# Nanobody variants against a bacterial glyoxalase domain protein

The target was a bacterial glyoxalase domain protein.

Target sequence: MDPGGDFWLNVGQQEPMHFVFSAQTCQEVDAFYQAALAAGGKDNGAPSERKNYHVGYYAAFVIDPDGNNIEAVYHKK

Starting nanobody, numbered sequentially rather than by an antibody scheme: QLQLVESGGGLVQAGGSMRLSCAASRNIPFDYMGWHRQAPGKQRELVAKIYIVLTDYADSVKGRFTISRDNTKNTVYLQMNSLKVEDTAVYYCAALVGSTRRTYWGQGTQVTVSS

Co-folded model of the target and the binder:
């Protein structure tokens, strides 16, 4: 952190956020995960059913370059 | 800093097809990309958006328009099929950049659909 006041508090220094995107199929969740990792995202949860959330919750999670948790979810049925 | 340049617009007959391109000045794999349009006297409206591979569309264009991206060319496309006169508008490419939380707009490209 530079004490000159300049920049310090650079706009990219906010707390990580959680963004959720709806997918239309399980295959779209899978494709999102693979494409996000290939683009330089960091794994935060491979595609799987998340029964602990509720039945039919199929989701994957990737950390983007800004540290945000990006989720793609498909609600089965 | 981020510049977006649209191309591909023009005059087309109703029922025809057209593809718009939006070239970005840098790599944008994690930016929210979209196409908006503004017809004379109307507010600008979202037409299509893409994040990574996830897409969504305005109801008025579903089944006719397809958004896609080519990250090797830093380009987003809008394939417009079955065009209608009501699709006539200036089409703007937009990018929502997560790190700045700002939306960057292109200059727009005119699409005119004649009956």
């Amino acid at each position: 952190m530079d004490p000159g006041g300049d920049f310090w508090l650079n706009v990219g220094q906010q707390e990580p956020m959680h963004f959720v995107f709806s997918a239309q199929t399980c295959q779209e969740v899978d494709a999102f995960y693979q494409a996000a990792l290939a683009a330089g995202g960091k794994d935060n949860g491979a595609p799987s059913e998340r029964k602990n959330y509720h039945v039919g919750y199929y989701a994957a999670f990737v950390i983007d370059p800004d540290g945000n948790n990006i989720e793609a979810v498909y609600h089965k049925k | 800093q981020l510049q977006l340049v649209e191309s591909g617009g023009g005059l087309v007959q109703a029922g025809g097809s057209m593809r718009l391109s939006c070239a970005a000045s840098r790599n944008i794999p994690f930016d929210y990309m979209g196409w908006h349009r503004q017809a004379p006297g109307k507010q600008r409206e979202l037409v299509a958006k893409i994040y990574i591979v996830l897409t969504d569309y305005a109801d008025s264009v579903k089944g006719r328009f397809t958004i896609s991206r080519d990250n090797t060319k830093n380009t987003v496309y809008l394939q417009m099929n079955s065009l209608k006169v009501e699709d006539t508008a200036v089409y703007y490419c937009a990018a929502l950049v997560g790190s700045t939380r700002r939306t960057y707009w292109g200059q727009g490209t005119q699409v005119t659909v004649s009956s």

All structures and binding outcomes here were predicted by computer, not measured.

1. The edit F30->P, in the nanobody's CDR1, underperformed in silico against the starting design, which remained the template, the best design so far. Binder F30 had rested against the target's helix residues A36 and A39, along with G40, G41, D64 and P65. With proline, the complex could not be modelled reliably. Alanines and glycines leave room for a flat ring to lie close to the backbone, and proline probably covered too little of that surface, while also constraining the binder's loop.

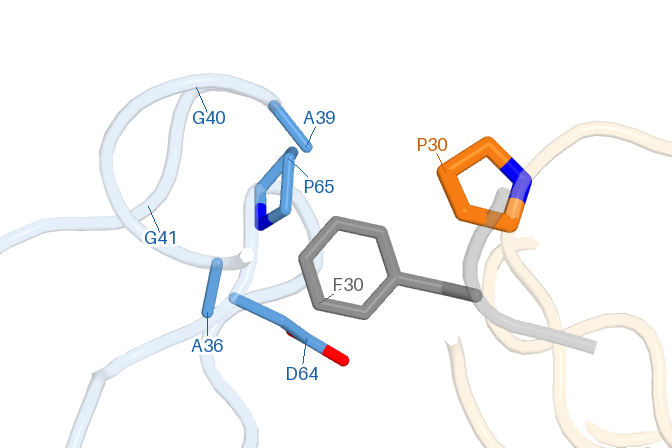
F30->P is shown with target A36, A39, G40, G41, D64 and P65, with the old side chain gray, the new one orange and target residues blue. Dashes in these pictures mark polar contacts in a single prediction; the text follows the consensus of the predictions, so the two can differ.

2. The variant I52->Y/L54->M, in CDR2, underperformed the template. Binder I52 had sat against F32, A35 and A36 on the target's helix, and binder L54 against target F21 and F32. The variant had no dependable placement on the target. Tyrosine may have been too large to fit beside the helix, but the effects of the two edits could not be separated here.

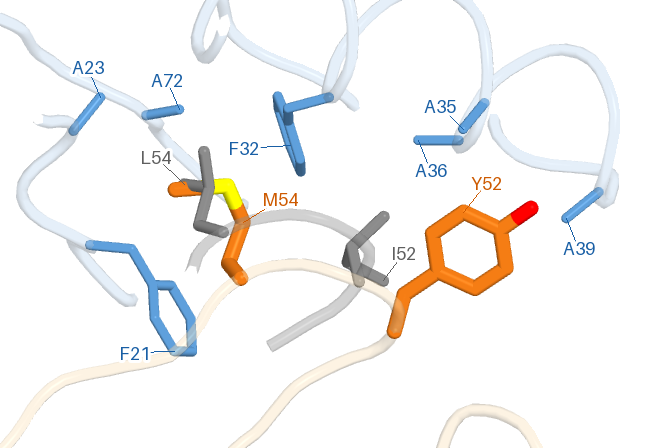
I52->Y/L54->M is shown with target F21, A23, F32, A35, A36, A39 and A72.

3. With F30->L, the nanobody underperformed in silico. The ring's contacts, from target A36 to P65, gave way to an uncertain binding arrangement. Leucine is hydrophobic but smaller than phenylalanine and not flat, which suggested that hydrophobicity alone was not enough for this patch.

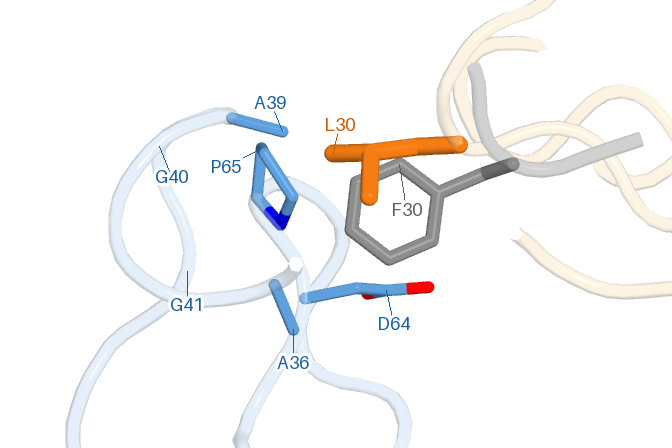
F30->L appears beside target A36, A39, G40, G41, D64 and P65.

4. The edit F30->I underperformed the template. No trustworthy pose emerged to compare with the phenylalanine lying over target G40 and G41. Isoleucine branches close to its backbone and presumably could not spread across the surface as the ring had.

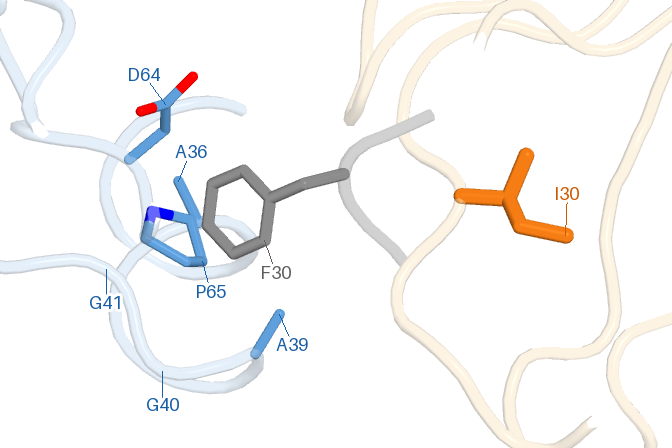
The F30->I variant is laid onto the template's pose, with target A36, A39, G40, G41, D64 and P65.

5. In CDR2, I52->W underperformed in silico. Isoleucine had fitted against target F32, A35 and A36, whereas the tryptophan variant could not be positioned with confidence. The likely difficulty was size, since a helix face has little freedom to make way for a double ring.

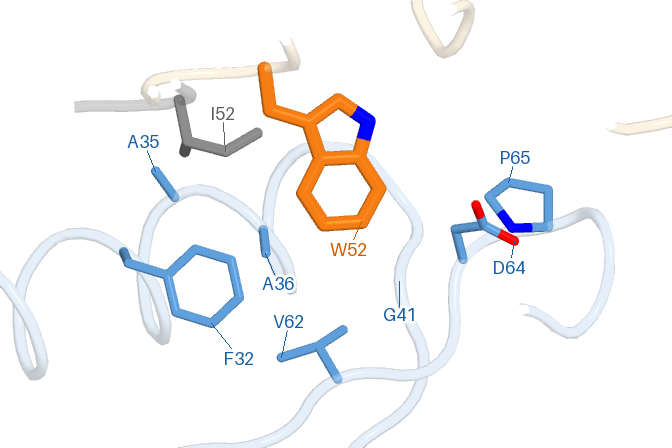
I52->W is drawn among target F32, A35, A36, G41, V62, D64 and P65.

6. Combining I52->W/V53->Y gave a variant that underperformed the template. Binder V53 had touched target A31 and F32, next to binder I52 on the same helix, and with two large aromatics there the predicted complex was unreliable. The tryptophan had already been unfavorable alone, so all that could be said of the tyrosine was that it brought no rescue.

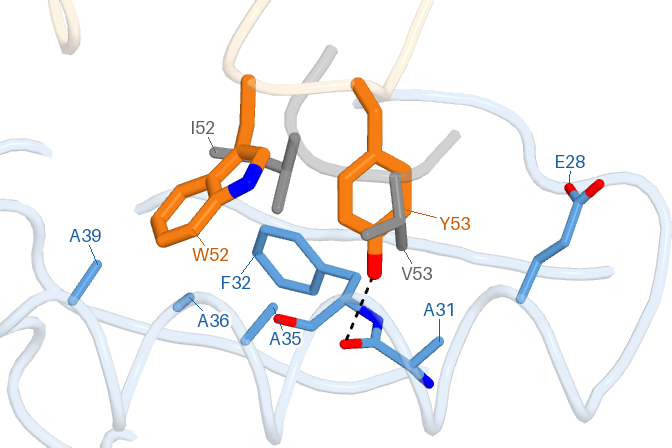
I52->W/V53->Y is shown with target E28, A31, F32, A35, A36 and A39.

7. The CDR3 edit T103->D performed about level with the template and was not kept. Neither threonine nor aspartate made lasting contact with the target, which probably explained why a new negative charge mattered so little.

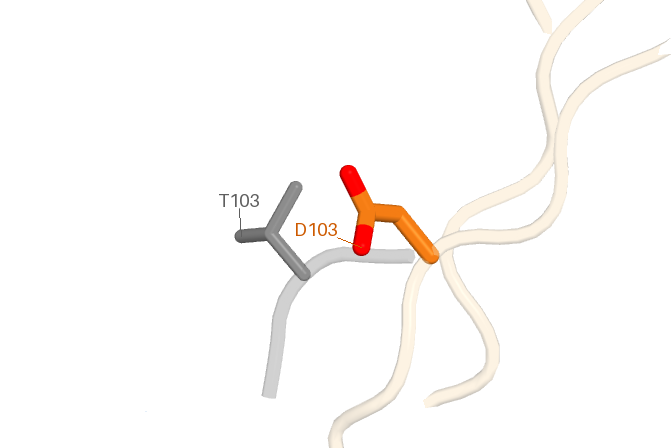
T103->D is shown with no target residue near enough to draw.

8. With Y32->V, in CDR1, the nanobody outperformed the template in silico by a wide margin and became the new template. Binder Y32 had leaned on F21, in a target strand, while valine met target W8 instead. That exchange alone did not explain so large a gain. One possibility was that removing the bulky tyrosine let the surrounding hydrophobic residues settle more comfortably onto the target.

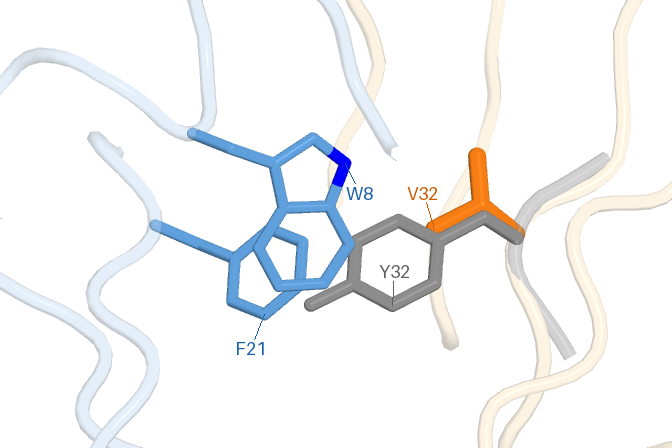
Y32->V is shown with target W8 and F21, with the old binder laid onto the new pose.

9. In CDR3, G98->L outperformed the template and was carried forward with V32. Glycine had made no consistent contact, but leucine reached the target's strand residues F19 and F21. The pose shifted, bringing binder S99 against target D66 and taking binder V32 away from target W8. Covering two aromatic rings with a hydrophobic side chain plausibly supplied the gain, and the W8 contact appeared dispensable.

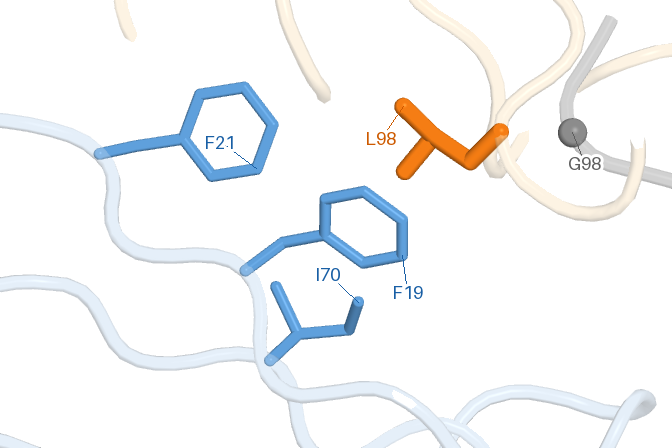
G98->L appears with target F19, F21 and I70.

10. The variant L98->I underperformed in silico, so leucine stayed. Both side chains touched target F19 and F21, leaving the difference unexplained by the contacts. Leucine branches farther from the backbone and may have met the rings at a better angle.

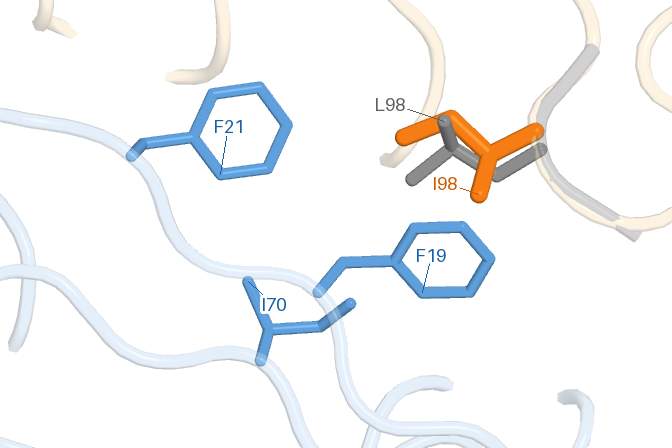
L98->I is drawn beside target F19, F21 and I70.

11. On the template carrying V32 and L98, F30->I underperformed by a large margin. Phenylalanine had still covered the target patch running from A36 and A39 to D64 and P65, and without it no convincing complex was predicted. The gains elsewhere apparently could not make up for the missing ring.

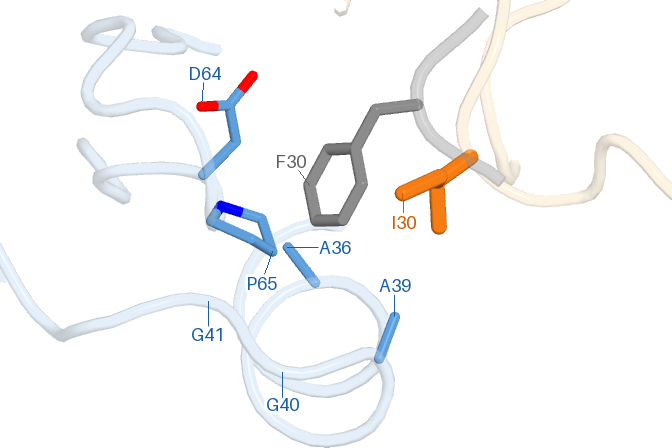
F30->I is shown against target A36, A39, G40, G41, D64 and P65.

12. On the same template, F30->L underperformed heavily in silico. Leucine kept target A39 and P65 but lost A36, G40, G41 and D64. The nanobody moved, and its V32, K49 and L96 came against target W8, without making good the loss. The shrunken footprint at position 30 supported the idea that this surface needed a broad, flat side chain.

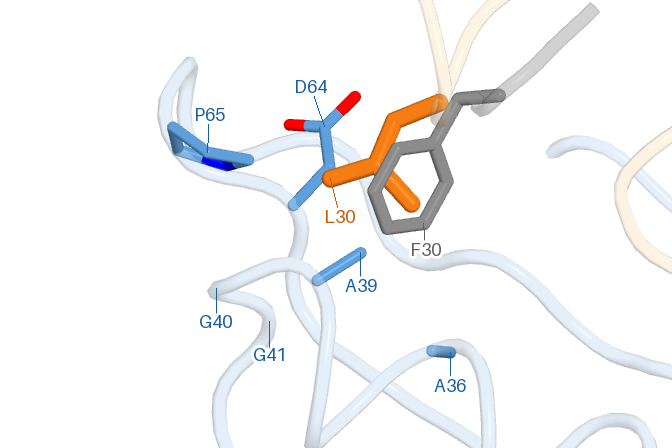
F30->L is drawn with target A36, A39, G40, G41, D64 and P65.

13. The CDR3 edit R101->M roughly matched the template and was not adopted. Arginine had only grazed target M17, whereas methionine lay against target F19. A flexible hydrophobic side chain generally suits an aromatic neighbor, but this contact alone brought no clear advantage.

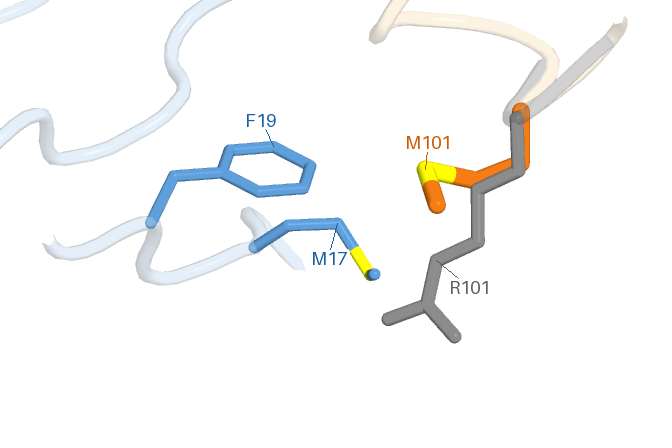
R101->M is shown with target M17 and F19.

14. With I52->H, the nanobody underperformed the template. Histidine retained target F32 and A36 but lost A35, while binder S99 gained a hydrogen bond to target D66. A polar ring was probably a poor match for this nonpolar helix face. Alongside the tryptophan and tyrosine variants, the result pointed to a preference for a compact aliphatic side chain.

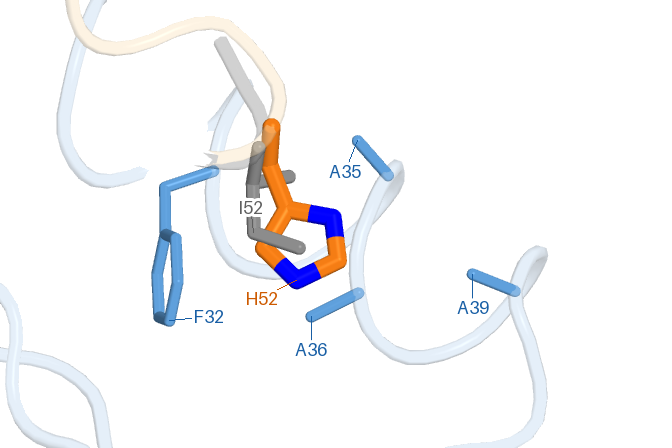
I52->H appears beside target F32, A35, A36 and A39.

15. The edit L54->M, this time alone, underperformed in silico. In this template, leucine had contacted target F21, A23, E28 and F32. Methionine traded A23 for A72, and binder T55 gained a backbone hydrogen bond to target E28. These contacts offered no obvious reason for the decline, though the more flexible methionine may have cost more to hold in place.

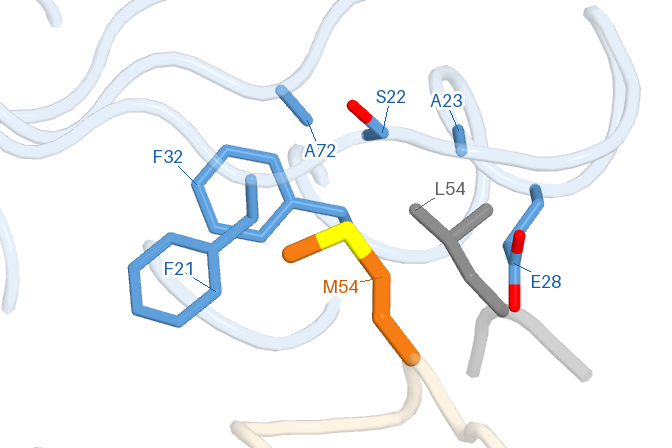
L54->M is shown among target F21, S22, A23, E28, F32 and A72.

16. The variant P29->S/R101->M, spanning CDR1 and CDR3, outperformed the template in silico, and both edits were kept. Serine, like proline, only brushed target A39. Methionine again replaced a glancing contact with target M17 by packing against F19, and binder S99 gained a hydrogen bond to target D66. Because R101->M alone had been neutral, the gain seemed to require the serine, by itself or together with the methionine. Removing proline may have relaxed the loop beside binder F30, although the contacts did not establish this.

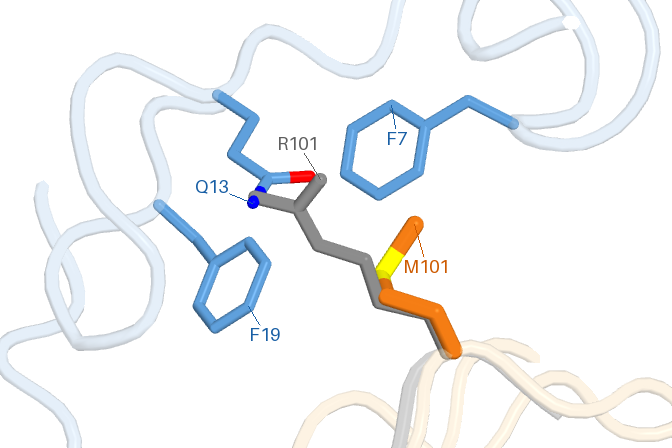
R101->M is shown with target F7, Q13 and F19, with the old binder laid onto the new pose.

The best design overall carried P29->S/Y32->V/G98->L/R101->M. It far outperformed the starting nanobody in silico, and its interface was predicted with confidence.

Final sequence: QLQLVESGGGLVQAGGSMRLSCAASRNISFDVMGWHRQAPGKQRELVAKIYIVLTDYADSVKGRFTISRDNTKNTVYLQMNSLKVEDTAVYYCAALVLSTMRTYWGQGTQVTVSS

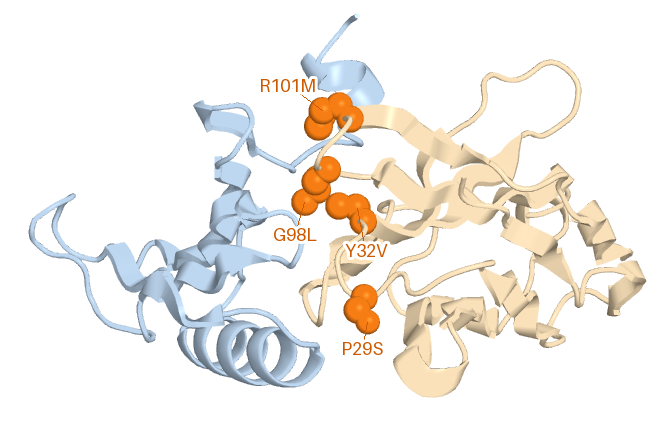
The whole final complex is shown with the target pale blue, the binder pale orange and the side chains that differ from the start as orange spheres.

For this target, the predictions favored a largely hydrophobic interface with closely matched shapes. In CDR1, they favored the flat ring of binder F30 over target A36, A39, G40, G41, D64 and P65, and a small valine at binder position 32, which ended up beside target F21. In CDR2, the aliphatic I52, V53 and L54 gathered around F32 on the target's helix, while binder Y51, which was never varied, touched target F21, F32 and I70. In CDR3, leucine was preferred at position 98, against target F19 and F21, and binder S99 supplied a hydrogen bond to target D66. Binder M101, against target F19, was favored only in company with S29.

The predictions argued against replacing the binder's F30 with proline or a branched aliphatic residue, putting large or polar rings at position 52, and keeping a bulky tyrosine at position 32. Even the conservative edits L54->M and L98->I were disfavored, so a side chain's shape appeared to matter along with its hydrophobicity.